Q: The target is a nuclear transport factor 2 family protein from Erythrobacteraceae, and the binder is a nanobody, each numbered sequentially along its chain.
Target sequence: MFSWLTKSRLQTARAFVEAMNGRDFAQIKNYLADDVRFIDSSGRELQSADKCLELFHRLLATAPDLQIEIGAIAERGNDILISGRSKTSTAELRGASQWRAKVEGGKIIEWQMYSNRLTPSLILLLMKDES
Starting binder: EVQLVESGGGLVQPGGSLRLSCVGSGRIRGILRNGWYRQAPGQEPEFLARIWRPGITVYADSVKGRFTISRDLAKSTVYLQMDYLKPEDTAVYYCNAVIYGEPEPAWGQGTQVTVSS

Predicted complex (target, then binder):
């Protein structure tokens, strides 16, 4: 019976960002809990790994040069706080950003974006179908 | 499979207006965004305008207030209204569509706009 620790919560959140930057969707999926909550900068939510993966596929398709540059990452209570920059030629997705993650059992159970820009909601931009 | 065809370019005097059209055909499903770009010979393409959804548009600073992007989904057409044209606006204008599930954006062939007195 193994009794040692798995990857730390901070390391899990960092690895998730690195998987996004590498477009490694197998690893992105591996780091998401089945019932993960994604909360965008406007407070809109998606639930489930499948919906989050769809959002991330759409995001990276429309901004293929998007890279998340971590400036600081710290654990505060049960949260992992990340500050950094989103780099891309798509201006409305670019700039200083903050994220909050909750990690349990090596998986992201909650991921929240913050932005102090007047950017539209990612969920609104990417997940609403035109009719 | 998806084809885009620009039209509406031409010769216009400074201060004039043109309306460009970009008509799409083929299997047009899951369009994430449309955009307009321009390119002078030997230069990199310059972003001009992008439309994500009706009412959600973004413009380059160089054209903000003068150019307007819009879309008519029933006609599968994206427009660029260009007002107060300047000689610096002379270029080939291209439209594109980023389509979910496609490896690359679809691009039109380009239409020439020449602003000269």
């Amino acid at each position: 019976m193994f009794s040692w620790l798995t990857k730390s919560r901070l390391q899990t959140a960092r690895a998730f960002v690195e998987a996004m930057n590498g477009r490694d969707f197998a690893q992105i999926k591996n780091y998401l809990a089945d019932d993960v909550r994604f909360i965008d900068s406007s407070g809109r939510e998606l639930q489930s790994a499948d919906k989050c993966l769809e959002l991330f596929h759409r995001l990276l398709a429309t901004a293929p040069d998007l890279q998340i540059e971590i400036g600081a990452i710290a654990e505060r209570g049960n949260d992992i706080l990340i500050s950094g920059r989103s780099k891309t030629s798509t201006a409305e997705l670019r700039g200083a950003s903050q994220w909050r993650a909750k990690v349990e059992g090596g998986k992201i159970i909650e991921w929240q974006m913050y932005s102090n820009r007047l950017t539209p909601s990612l969920i609104l931009l990417l997940m609403k179908d035109e009719s | 499979e998806v084809q885009l065809v620009e039209s509406g370019g031409g010769l216009v005097q400074p201060g004039g207006s043109l309306r460009l059209s970009c008509v799409g055909s083929g299997r047009i499903r899951g369009i994430l965004r449309n955009g307009w770009y321009r390119q002078a010979p030997g230069q990199e393409p310059e972003f001009l305008a992008r439309i994500w959804r009706p009412g959600i548009t973004v413009y380059a600073d160089s054209v903000k207030g003068r150019f307007t992007i819009s879309r008519d989904l029933a006609k599968s057409t994206v427009y660029l209204q260009m007002d107060y044209l300047k000689p610096e606006d002379t270029a080939v204008y291209y439209c594109n569509a980023v389509i979910y599930g496609e490896p690359e954006p679809a691009w039109g062939q380009g239409t020439q706009v020449t602003v000269s007195s």
Every structure and every verdict on binding here is computed from a model's view of the interface, not measured, so whether any design really binds is unknown. The first variant carries P54->S in CDR2 and I99->V in CDR3. The starting design has no reliable predicted placement, so no contacts can be named for the old residues. How does it fare?

A: It outperforms the start in silico, and both substitutions carry forward. The binder now has a confident modelled placement, with S54 resting against the target's L125, while V99 has no lasting contact. A small serine may fit beside that leucine, but the two changes arrive together and neither can claim the gain.

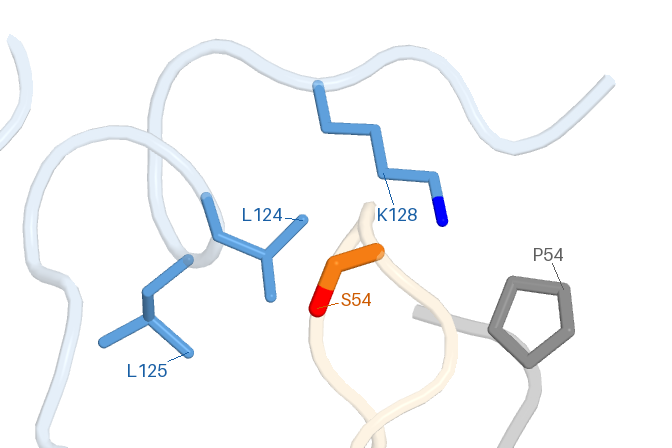
P54->S near the target's L124, L125 and K128, with the old side chain gray, the new one orange and the target's residues blue. Dashes in these pictures mark polar contacts in a single prediction; a bond that most other predictions lack is treated as absent in the text.

Q: The next variant makes one substitution, S54->D in CDR2. In the incumbent, S54 lies against the target's L125. What does aspartate do there?

A: It underperforms by a wide margin in silico, and S54 stays. The model no longer places the binder with confidence, so there are no new contacts to read. A likely reason is charge: aspartate puts a full negative charge where the serine met a greasy leucine.

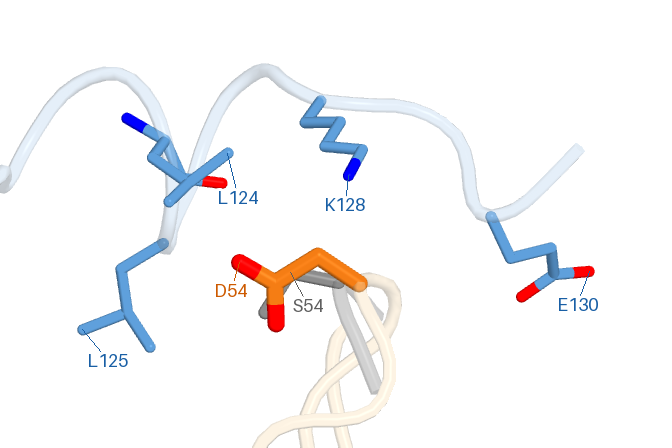
S54->D, laid onto the earlier pose, near the target's L124, L125, K128 and E130.

Q: Now I56->V in CDR2 comes with V98->A in CDR3. I56 sits on the target's L125, and V98 on its A61 and T62. Is trimming both tolerated?

A: No, this variant falls far short of the incumbent in silico, and neither substitution is kept. The confident placement is lost. Both changes shave a greasy side chain, which could cost contact area, but the pair alone cannot show which one matters.

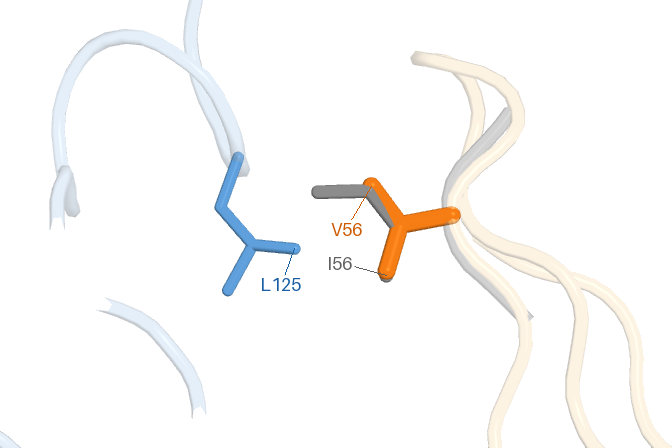
I56->V, laid onto the earlier pose, beside the target's L125.

Q: V98->A returns, this time with W52->F in CDR2. W52 touches the target's T62, T90, E92, L125 and L126 and hydrogen-bonds to E92. V98 again covers A61 and T62. Can phenylalanine stand in?

A: The predictions say it can't: the variant underperforms by a wide margin, and the incumbent is unchanged. Again no reliable placement remains. Phenylalanine is aromatic too, but it is smaller than tryptophan and its side chain cannot hydrogen-bond to E92, which probably hurts. The share due to V98->A is still open.

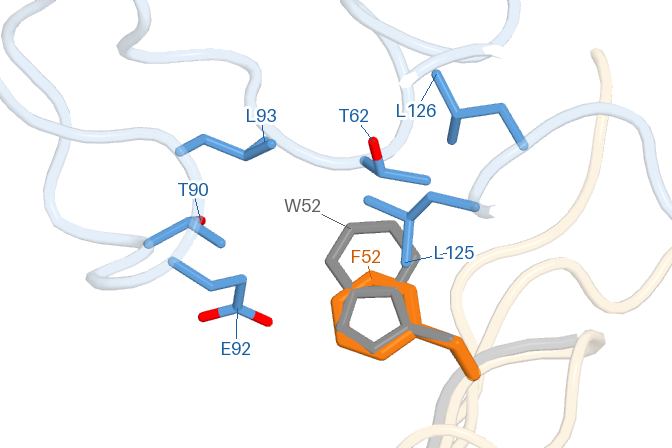
W52->F, laid onto the earlier pose, among the target's T62, T90, E92, L93, L125 and L126.

Q: Two CDR2 positions change next, S54->Y and V58->R. S54 lies against the target's L125, and V58 against its E92. Arginine's charge is opposite to that of E92, so does that help?

A: Not in this combination, which greatly underperforms in silico and is dropped. The interface is no longer confidently modelled. Tyrosine is far bulkier than serine and may not fit by L125, but the arginine could equally be at fault.

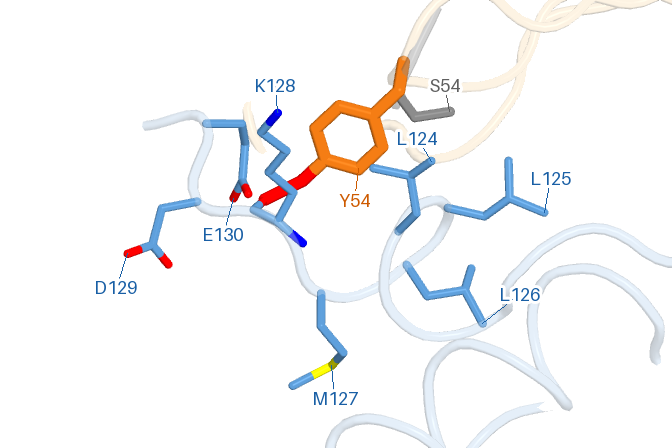
S54->Y near the target's residues L124 to E130.

Q: V98->A is now tried by itself. V98, in CDR3, contacts the target's A61 and T62. What does the smaller side chain do?

A: It outperforms the incumbent in silico, so A98 carries forward. The alanine keeps its contact with T62 and gives up the one with A61. Less bulk may ease the fit here, though the contact list alone doesn't show why. Since this change helps when alone, suspicion in the two earlier pairs shifts to I56->V and W52->F.

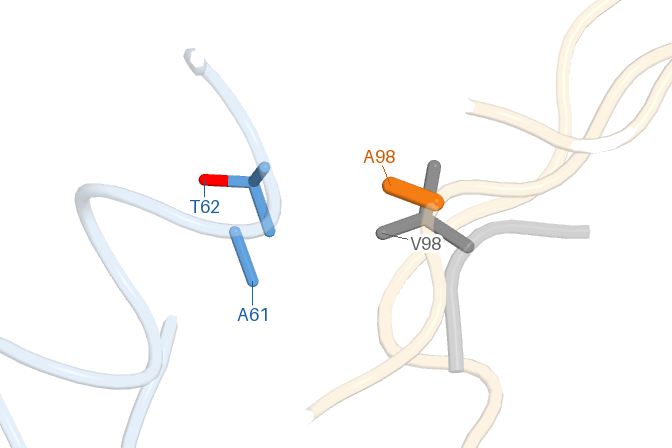
V98->A beside the target's A61 and T62.

Q: The next variant combines R33->P in CDR1 with R53->Y in CDR2. The side chain of R33 hydrogen-bonds to the backbone of the target's T62 and rests on that residue. R53 lies on D129, forms a salt bridge with it, and makes a backbone-to-backbone hydrogen bond with E130. What happens without the two arginines?

A: The variant underperforms by a wide margin in silico, and both arginines stay. The modelled pose shifts. P33 has no lasting contact, while Y53 reaches the target's R58 and L126, with a hydrogen bond to R58. S54 gains hydrogen bonds at L124 and L125, but R71 in the framework loses its salt bridge with E130, and L32 and R50 lose contacts with T62 and E92. The new contacts apparently don't repay the lost charge pairing.

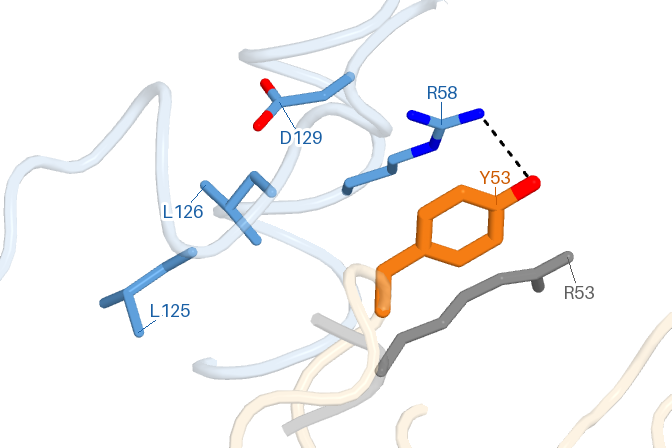
R53->Y near the target's R58, L125, L126 and D129.

Q: CDR3 changes twice in the next one, A98->L and G101->T. A98 touches the target's T62, and G101 has no lasting contact. Does more bulk help?

A: The pair does far worse than the incumbent in silico and is set aside, with no dependable placement. Leucine is larger than the valine that alanine replaced with profit, so crowding at 98 is a reasonable suspicion. What the threonine contributes is unknown.

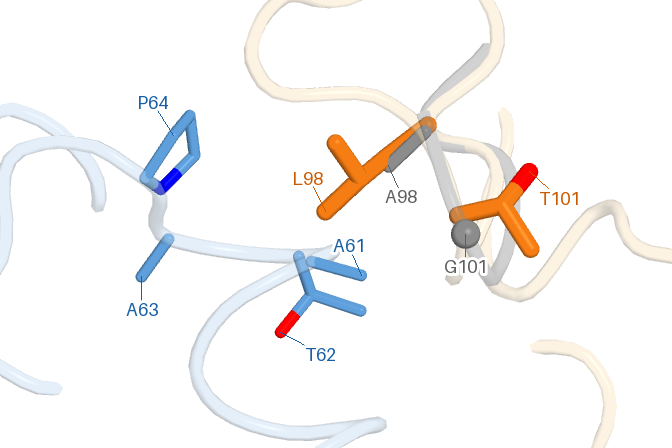
A98->L and G101->T, laid onto the earlier pose, near the target's A61, T62, A63 and P64.

Q: N34->T in CDR1 is joined by V58->T in CDR2. N34 has no lasting contact with the target, and V58 rests on E92. How does this pair do?

A: It outperforms the incumbent in silico, and both threonines carry forward. T34 still makes no steady contact. T58 stays against E92 and adds a hydrogen bond to it, a plausible gain, since a polar side chain suits an acidic neighbour better than a greasy one. The two changes still share the credit.

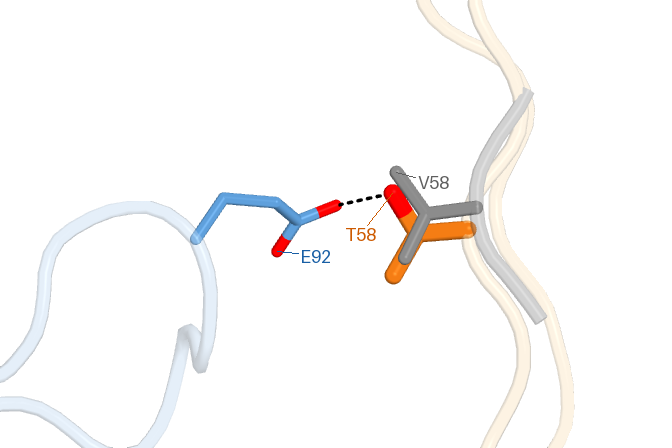
V58->T beside the target's E92.

Q: Next come L32->I in CDR1 and Y100->L in CDR3. L32 leans on the target's R58, and Y100 covers H57 and R58. Is the aromatic ring needed?

A: The result fits that idea: the variant underperforms by a wide margin in silico, and the incumbent stands. The confident placement disappears. Leucine lacks the broad aromatic ring that tyrosine can lay against H57 and R58. Isoleucine is a subtler change, but its effect is not separated.

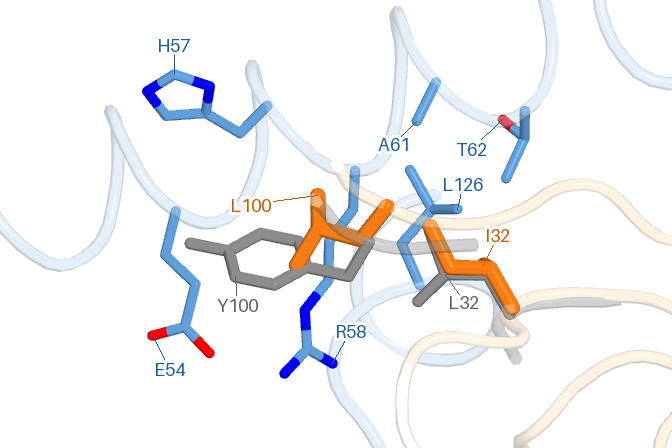
Y100->L and L32->I near the target's E54, H57, R58, A61, T62 and L126.

Q: Two glycines follow, I56->G in CDR2 and A98->G in CDR3. I56 now sits on the target's L124 and L125, and A98 on T62. Can those side chains go?

A: Not according to the model, which ranks this variant far below the incumbent, so both residues stay. No trustworthy pose remains. Glycine has no side chain to offer, so the greasy contact of I56 with the leucines is the larger loss on paper, but the pair is not split.

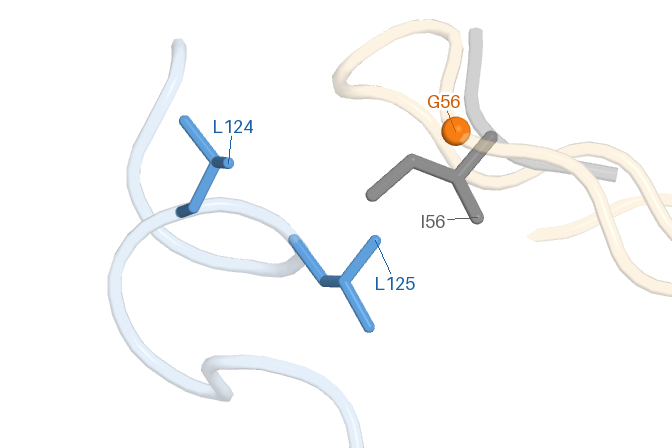
I56->G beside the target's L124 and L125.

Q: R53->H is tried alone in CDR2. R53 forms a salt bridge with the target's D129, but it also sits near R58, which has the same charge. Does histidine strike a better balance?

A: It underperforms in silico, plainly though not drastically, and R53 remains. H53 only grazes K128 and E130, and the salt bridge is gone. Histidine is mostly uncharged at neutral pH, so it probably pairs less well with D129, and that seems to outweigh any relief near R58.

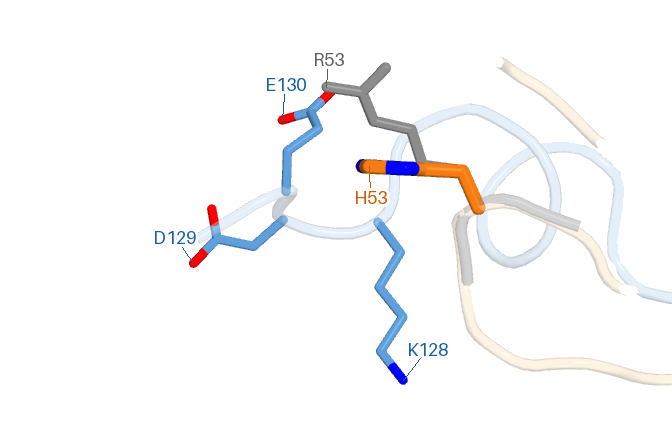
R53->H near the target's K128, D129 and E130.

Q: Three CDR3 positions change at once, G101->L, P103->T and E104->R. None of the old residues has a lasting contact with the target. What do they gain?

A: The variant outperforms the incumbent in silico, and all three substitutions carry forward. L101 now covers H57, T103 lightly meets P64, and R104 still touches nothing steadily. Y100, itself unchanged, adds a contact with E54. The greasy leucine's new surface on H57 is a likely contributor, but the three are not tested apart.

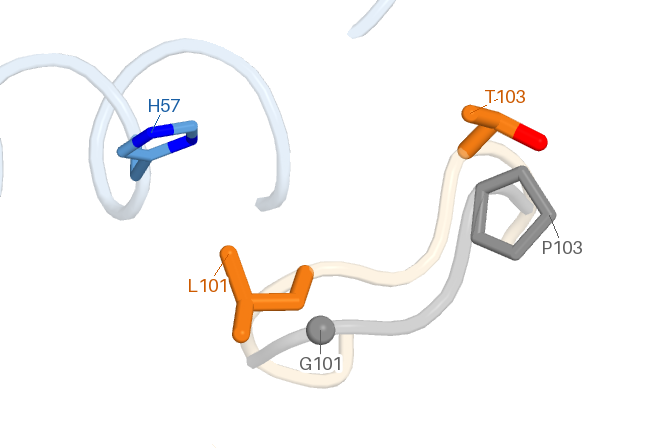
G101->L and P103->T near the target's H57.

Q: Back in CDR2, T57->I is paired with T58->P. T57 has no lasting contact, while T58 touches the target's E92 and hydrogen-bonds to it. Proline's side chain cannot keep that bond, so what is the effect?

A: The pair still outperforms the incumbent in silico, and both changes carry forward. P58 stays against E92 without the hydrogen bond, and I57 has no steady contact. S54 regains its contact with L125, while I56 keeps L125 but loses L124. These contacts don't explain the gain, though they suggest the bond from T58 is dispensable.

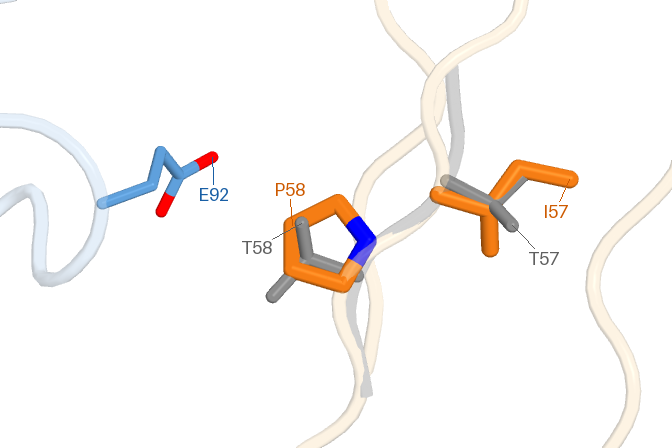
T58->P and T57->I near the target's E92.

Q: Another variant combines R33->S in CDR1, S54->A in CDR2 and V99->Y in CDR3. The side chain of R33 hydrogen-bonds to the backbone of the target's T62 and rests on it, S54 lies against L125, and V99 lightly touches A61. Does this hold together?

A: It doesn't in the model: the variant underperforms by a wide margin, and the incumbent stays. The confident placement is lost. Serine is shorter than arginine and uncharged, so the contact at T62 may suffer, but the three changes cannot be told apart.

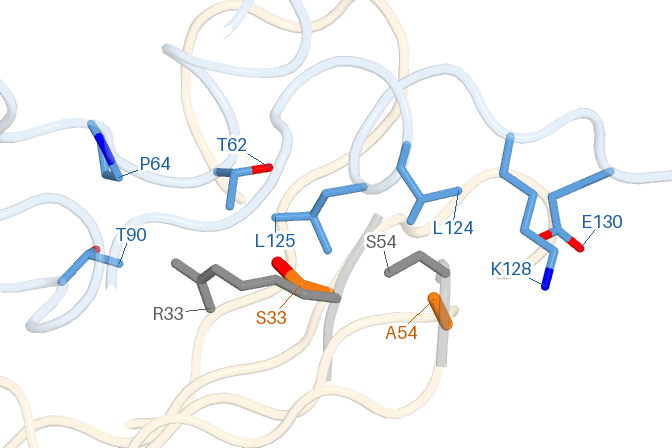
S54->A and R33->S near the target's T62, P64, T90, L124, L125, K128 and E130.

Q: Which design ends up best, and how far is it from the start?

A: The best is the variant that brought in I57 and P58 on top of the earlier gains. It outperforms the start by a wide margin in silico, with a confident predicted interface.
Best binder: EVQLVESGGGLVQPGGSLRLSCVGSGRIRGILRTGWYRQAPGQEPEFLARIWRSGIIPYADSVKGRFTISRDLAKSTVYLQMDYLKPEDTAVYYCNAAVYLETRPAWGQGTQVTVSS

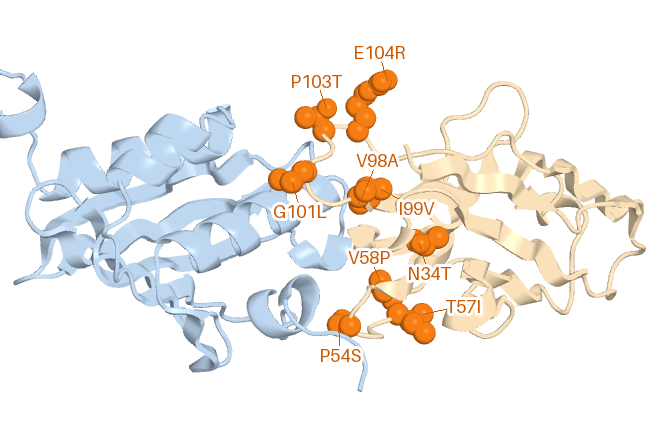
The whole final complex, target pale blue and binder pale orange, with the side chains that differ from the start as orange spheres.

Q: What does this target want from a binder?

A: The predictions favor a CDR2 that meets both grease and acid. W52 is the hub, a large aromatic that spans T62, T90, L125 and L126 and hydrogen-bonds to E92; phenylalanine failed there, in a pair. Position 56 wants a full-sized greasy side chain against L125, since valine and glycine both failed, each with a partner. Position 54 wants something small and uncharged: aspartate alone failed badly, and tyrosine and alanine failed in company, so serine is the safe choice. At 58, valine, threonine and proline all sit acceptably against E92, while arginine failed alongside another change.

Positive charge matters at the acidic spots. R53 pairs with D129, and histidine alone was worse. R50 pairs with E92 and R71 with E130, though neither was varied. R33 holds T62, and both variants that replaced it failed, each with other changes.

In CDR3, position 98 favors alanine over valine, with leucine and glycine doubtful. Y100 offers an aromatic ring to H57 and R58, and L101 adds greasy cover on H57, though it arrived with two other changes. What to avoid is negative charge beside L125, extra bulk at 98, and giving up the arginine that faces D129.